# Mutating a minibinder against a Serinicoccus enzyme

The target is a mycothiol-dependent enzyme of the maleylpyruvate isomerase family, from Serinicoccus.

Target sequence: MPRPDDEIRAMTTEQRRDTAALLESLSPEQWGQPSGCEGWTIHQLVAHLTLPYTSRLTRVVREVLRARGSFDRAADRMARADARTHTPQELVVILRRNLDHPWSPPGGGPAGALSHDVIHSYDLTDPLGVPPVVTAARATTVLEAFRRPHLKGFGVDLSTTRFEATDADLAVGAEAAVAQQVVTAPLLDLVPLTTGRRLGTDGAGPATVGG

Starting binder sequence: SVEEQWKQLLDLVLEAKKKHPGKTLEEILFMFEPQIIILFLKSSDYDEFSGKMKEVFEEFDKN

Modelled complex:
Amino acid sequence: MPRPDDEIRAMTTEQRRDTAALLESLSPEQWGQPSGCEGWTIHQLVAHLTLPYTSRLTRVVREVLRARGSFDRAADRMARADARTHTPQELVVILRRNLDHPWSPPGGGPAGALSHDVIHSYDLTDPLGVPPVVTAARATTVLEAFRRPHLKGFGVDLSTTRFEATDADLAVGAEAAVAQQVVTAPLLDLVPLTTGRRLGTDGAGPATVGG
Amino acid sequence: SVEEQWKQLLDLVLEAKKKHPGKTLEEILFMFEPQIIILFLKSSDYDEFSGKMKEVFEEFDKN
């Protein structure tokens, strides 16, 4: 049976809490290091994560207009601006005050919100060289959501590549009969792999998730 | 009807361009901000919204 929305929302709250705890452990120097999102420091990535809690829809739309329709350029401008106006400590306070915030990306619903927070947590932990702050249940829920059209377009061809977990009964992407390539990895590693991270490219992920 | 609303926006934008030849596209689009916000909320994802907005910019630049 598909997971109820309230269970997915509870997972999102847990994910935001675990991310906040990680961020509280970081030194000022680590906040200035590159994140897994190309062109962003960890400070800028966290500003991006808090944007739904700090910005009105009017600001978001206006930034997209200023970027001539490019949401990625708009998100980049806003992340940089918010990192200049908020200290790391202020961003963590904002995140902790909004653990239960109902935001989701357009069309994504609760699974889109969870996916956004889970996927971007790897953009924090991977460059820091620390273990993921993601549970198997959250990873499974995110990977199952890849059956939805709103998660396509991460630069990974799910029509020709099959991703199989080595430590759980889960596969996503191409059916075994038509797969041109099979990637096997532990469940927690499939999240970055299916979103265009770690697949023999530079390892940088897209700046936006759930779009 | 979402497609009709995008067409209505484009028609309004092109008409406003004729009435305000000194205004930038951004200035003209701000005149229709409530409609654009509604279309953003009705979009299935960021890529759909971005794609539709890029079409508006392209048609504006042509005319």
């Amino acid at each position: 049976m598909p997971r109820p929305d309230d269970e997915i929302r509870a997972m999102t709250t847990e994910q935001r809490r675990d991310t906040a705890a990680l961020l509280e452990s970081l030194s000022p120097e680590q906040w200035g290091q590159p994140s897994g999102c190309e062109g962003w420091t960890i400070h800028q990535l966290v500003a991006h994560l808090t944007l739904p809690y700090t910005s009105r829809l009017t600001r978001v739309v206006r930034e997209v207009l200023r970027a001539r329709g490019s949401f990625d350029r708009a998100a980049d401008r806003m992340a940089r601006a918010d990192a200049r106006t908020h200290t790391p400590q202020e961003l963590v306070v904002i995140l902790r005050r909004n653990l239960d915030h109902p935001w989701s990306p357009p069309g994504g619903g609760p699974a889109g919100a969870l996916s956004h927070d889970v996927i971007h947590s790897y953009d924090l932990t991977d460059p820091l060289g620390v273990p993921p702050v993601v549970t198997a249940a959250r990873a499974t829920t995110v990977l199952e959501a890849f059956r939805r059209p709103h998660l396509k377009g991460f630069g990974v061809d799910l029509s020709t590549t099959r991703f199989e977990a080595t430590d759980a009964d889960l596969a996503v992407g191409a059916e075994a009969a038509v797969a041109q390539q099979v990637v096997t990895a532990p469940l927690l590693d499939l999240v970055p792999l299916t979103t265009g991270r770690r697949l023999g490219t530079d390892g940088a992920g897209p700046a936006t998730v759930g779009g | 009807s979402v497609e009709e609303q995008w067409k209505q926006l484009l028609d309004l934008v092109l008409e406003a361009k004729k009435k305000h030849p000194g205004k930038t596209l951004e200035e003209i689009l701000f005149m229709f901000e409530p409609q654009i916000i509604i279309l953003f909320l009705k979009s299935s994802d960021y890529d759909e919204f971005s794609g539709k907005m890029k079409e508006v910019f392209e048609e504006f630049d042509k005319n």

All structures and outcomes described here are computed predictions that no measurement has verified.

1. Problem: Binder I36 rests against target V61, and binder M53 against target L65. Does I36→A + M53→T send predicted binding up, down, or leave it flat? Solution: Far down, so the starting design remains the parent sequence. The binder can no longer be placed reliably, probably because the smaller side chains supply too little hydrophobic surface.

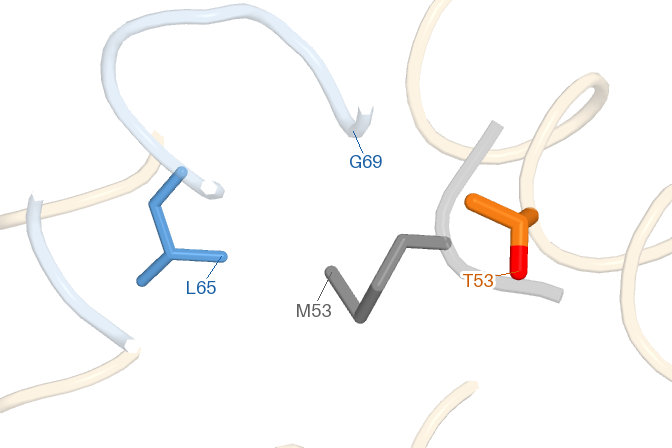
M53→T overlaid on the parent's pose near target L65 and G69, with the old side chain gray, the new one orange and target residues blue. In every panel, a dashed line is a polar contact in that particular model; the description keeps to bonds found in a majority of the models.

2. Problem: Binder L41 touches target L57, while binder loop residue S43 grazes target P106 and G107. Is L41→Q + S43→A likely to harm predicted binding? Solution: No, it is likely beneficial, and both mutations are kept. Their contacts persist, while binder F40 shifts from target P106 to V60. That repacking may help, but neither mutation can be credited alone.

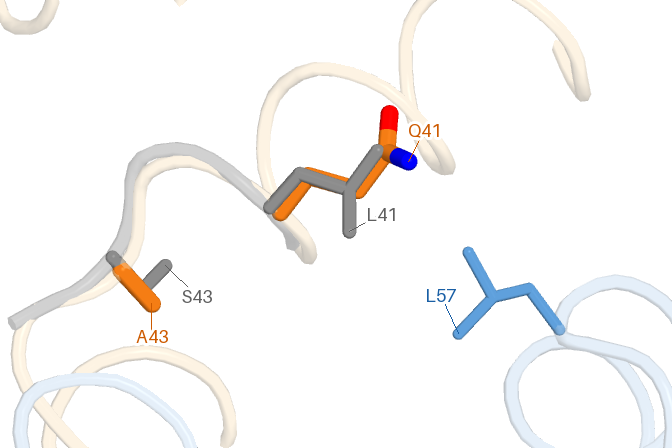
L41→Q + S43→A, with target L57.

3. Problem: Binder S50 hydrogen-bonds to the target backbone at G69 and F71, and binder F57 lies against target L65 and R68. How does predicted affinity change with S50→H + F57→E? Solution: It holds about steady, and the parent sequence stays. H50 touches target G69 and S70, and E57 forms a salt bridge with target R68. These contacts, with some repacking nearby, may offset the lost hydrogen bonds.

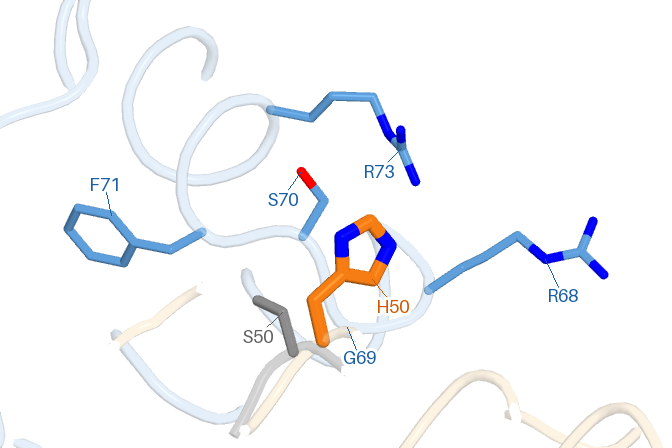
S50→H, with target G69, S70 and F71.

4. Problem: Binder loop residue D45 forms a salt bridge with target K152. If you tried D45→P, what outcome would you anticipate? Solution: A large predicted decline, so it is dropped. Proline only brushes target P106, and binder I36 and K54 lose their contacts. Removing the charge and stiffening the loop could both contribute.

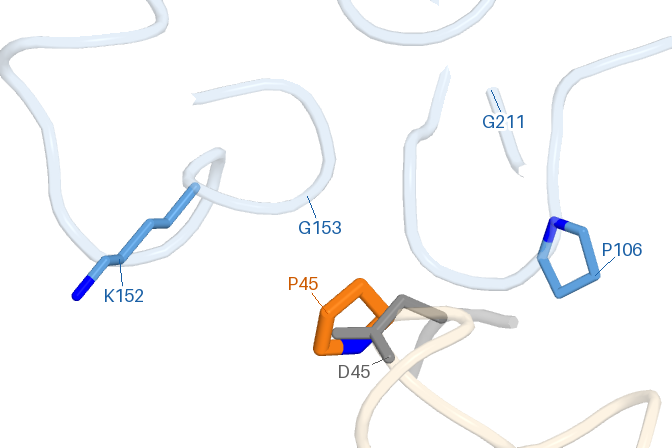
D45→P, with target P106 and K152.

5. Problem: Binder S44 skims target P106 and G107, and binder F57 meets target L65 and R68. Up, down, or flat: where does S44→A + F57→Y take predicted binding? Solution: Down, and neither is kept. A44 remains peripheral, while Y57 touches target R68 and hydrogen-bonds to the L65 backbone. Binder K54 loses target G69 and S70, which may outweigh the new bond.

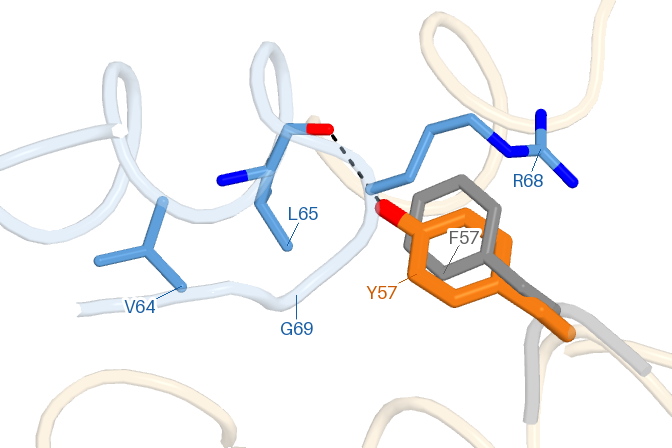
F57→Y, with target V64, L65, R68 and G69.

6. Problem: Binder E26, in helix 2, scarcely reaches target R66. Is E26→L expected to harm binding? Solution: No, it likely helps, and it joins the parent sequence. Leucine nestles against target L65 and R66, plausibly extending the hydrophobic cover around L65.

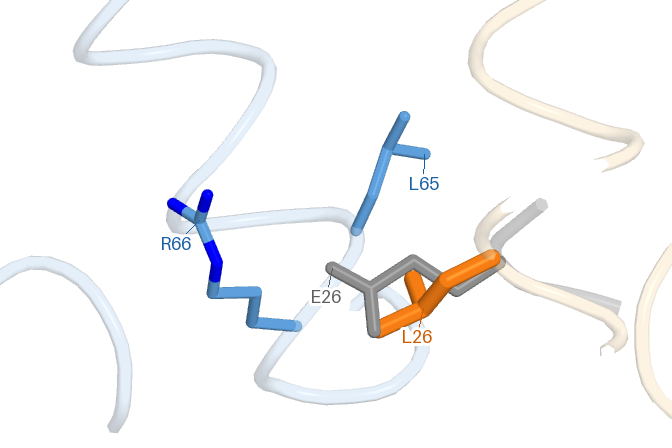
E26→L, with target L65 and R66.

7. Problem: Binder L29 contacts target L65, and binder A43 grazes target P106 and G107. What happens to predicted affinity with L29→Y + A43→D? Solution: It falls sharply, and the pair is discarded. No dependable bound arrangement emerges. Tyrosine might crowd target L65, or aspartate might be poorly solvated beside the target's proline-rich loop.

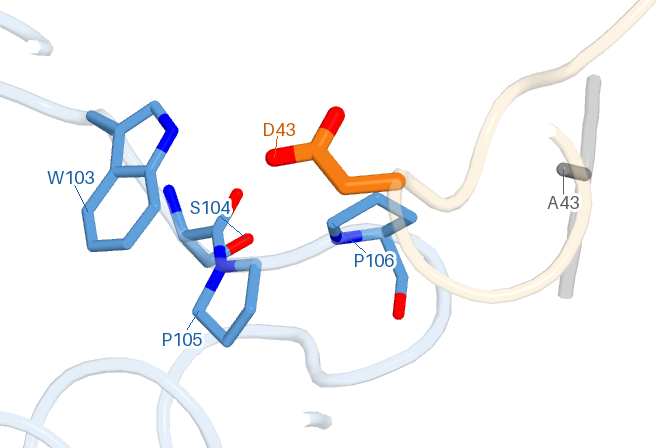
A43→D overlaid on the parent's pose, with target W103, S104, P105 and P106.

8. Problem: In binder helix 3, K54 lies along target G69 and S70, and F57 along target L65 and R68. What would you anticipate from K54→L + F57→L? Solution: A large decline in predicted binding, so the parent sequence stands. L54 makes no lasting contact, and the new leucine at 57 retains only target R68. Leucine may lack the reach of both original residues.

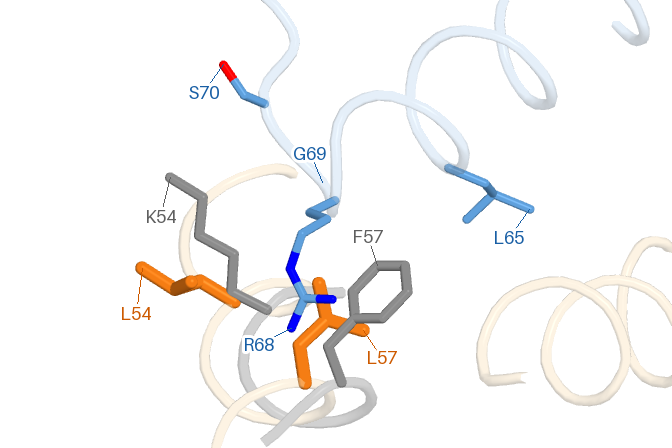
K54→L + F57→L, with target L65, R68, G69 and S70.

9. Problem: Binder I37, in helix 2, sits against target L57, T58 and V61. Is predicted binding up, down, or flat after I37→F? Solution: Far down, and isoleucine stays. The ring keeps target L57 and T58 but loses V61, and binder K54 loses its contacts too. Phenylalanine may be bulky enough to disturb the fit across both helices.

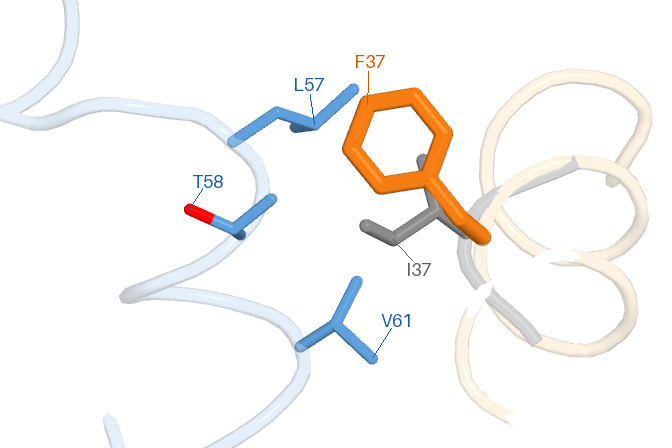
I37→F, with target L57, T58 and V61.

10. Problem: Binder E33, in helix 2, lies against target R62 and forms a salt bridge with it. Is E33→S likely to harm predicted binding? Solution: Yes, it is likely harmful and is set aside. Serine holds no stable target contact, presumably because it has neither the length nor the negative charge to engage the arginine.

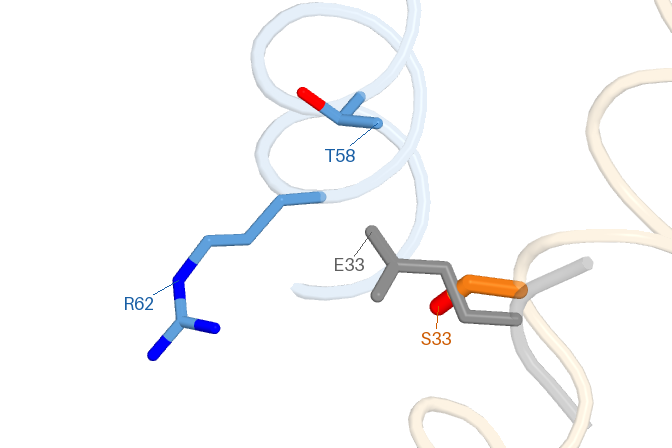
E33→S, with target T58 and R62.

11. Problem: Binder L26 touches target L65 and R66, and binder F40 covers target L57, V60 and V61. How does predicted affinity respond to L26→W + F40→W? Solution: It falls steeply, and neither mutation is retained. The binder's placement becomes uncertain, so contacts cannot explain the result. Tryptophan may be too large at either site or both.

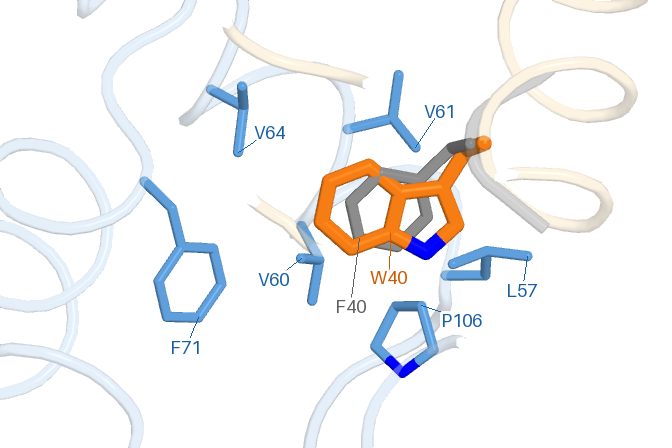
F40→W, with target L57, V60, V61, V64, F71 and P106.

12. Problem: With binder L26 still against target L65 and R66, what would you expect from L26→F? Solution: A decline in predicted binding, so leucine stays. The ring touches the same residues, and binder A43 even gains a backbone hydrogen bond with target G107. These contacts do not explain the decline, though an aromatic shape may fit less well here.

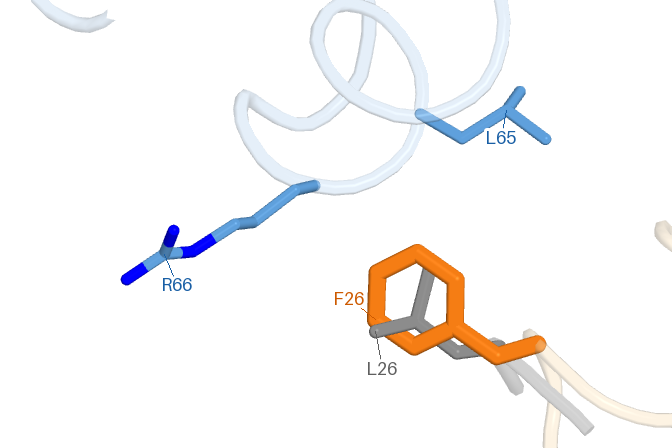
L26→F, with target L65 and R66.

13. Problem: Binder F40 meets target L57, V60 and V61, and binder M53 meets target L65. Up, down, or flat: how does F40→L + M53→I affect predicted binding? Solution: Up, and both enter the parent sequence. L40 only skims target L57, V60, V61 and P106. I53 keeps target L65 and adds G69, while binder K54 loses target S70. Compact aliphatic side chains may seat the helices better, though the two effects cannot be separated.

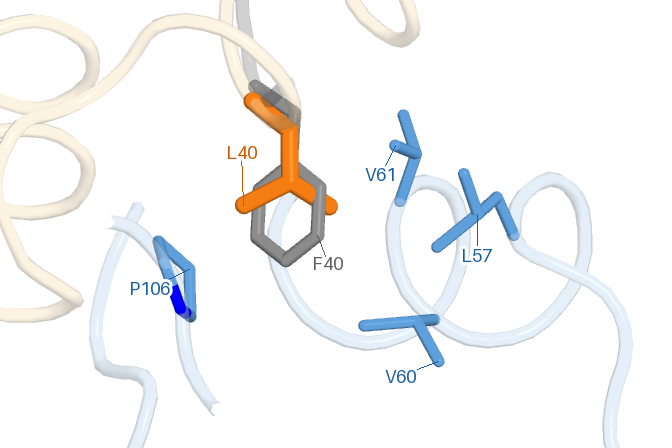
F40→L, with target L57, V60, V61 and P106.

14. Problem: Binder I37 contacts target L57, T58 and V61. Is I37→V expected to harm binding? Solution: No, it is likely neutral, and the parent sequence is unchanged. Valine keeps the same partners, and binder L40 settles against target V61. A smaller branched side chain apparently suffices.

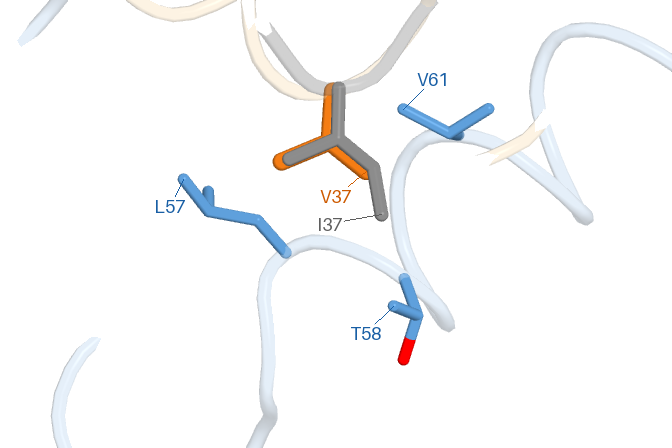
I37→V, with target L57, T58 and V61.

15. Problem: Binder F57 now leans only on target R68. What change in predicted affinity follows F57→E alone? Solution: It falls, and phenylalanine stays. E57 touches target R68 and forms a salt bridge with it, but binder D61 loses its own. Binder S50 also loses its bond to target F71, and binder K54 its contact with target G69. Glutamate may merely displace D61; its neutral showing in step 3 came with S50→H and an earlier parent sequence.

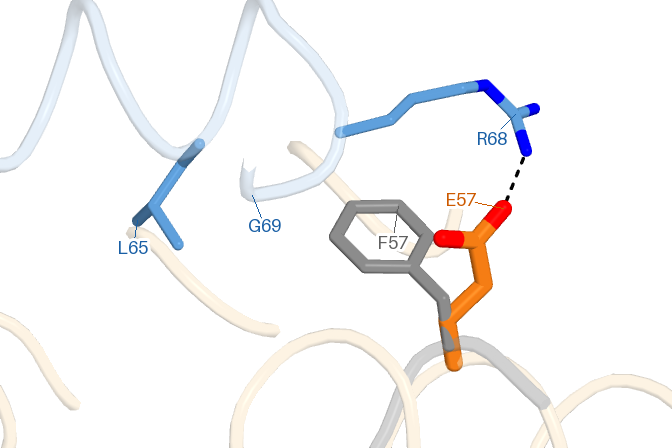
F57→E, with target L65, R68 and G69.

The best design comes from step 13 and carries E26→L + F40→L + L41→Q + S43→A + M53→I. It is predicted to be far better than the start, with a confidently modelled interface.

Final binder sequence: SVEEQWKQLLDLVLEAKKKHPGKTLLEILFMFEPQIIILLQKASDYDEFSGKIKEVFEEFDKN

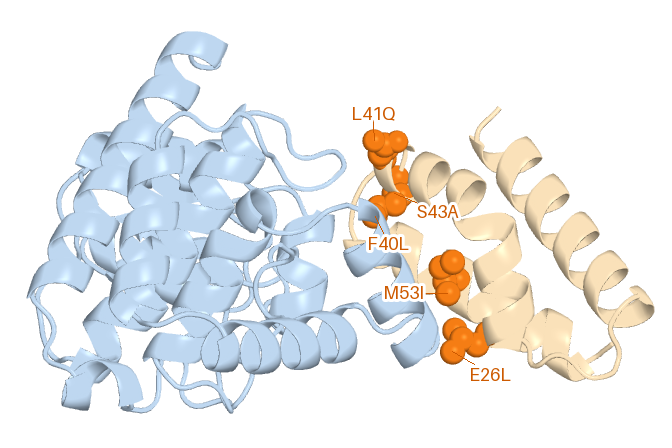
The final complex, with the target pale blue, the binder pale orange and side chains that differ from the start as orange spheres.

The predictions favor a hydrophobic binder face over the target helix bearing L57, V61, V64 and L65. Binder L26, L29, F30, I36 and I53 surround target L65, while binder F49 meets target V64 and binder Y46 meets target F71 and P106. In the binder, leucine suits position 26, and isoleucine or valine suits 37. L40 with I53, and Q41 with A43, are supported only as pairs.

Around that face, the predictions favor acidic binder residues at 33, 45 and 61, facing target R62, K152 and R68 respectively, although 61 is never varied. The best design also keeps binder S50, K54 and F57 along the target loop from R68 to F71. Binder changes to avoid are aromatics at 26 or 37, serine at 33, proline at 45 and glutamate alone at 57. Shrinking 36 and 53, tyrosine at 29 or 57, tryptophan at 40, aspartate at 43 and leucine at 54 and 57 also look unfavorable, though that evidence comes from paired mutations.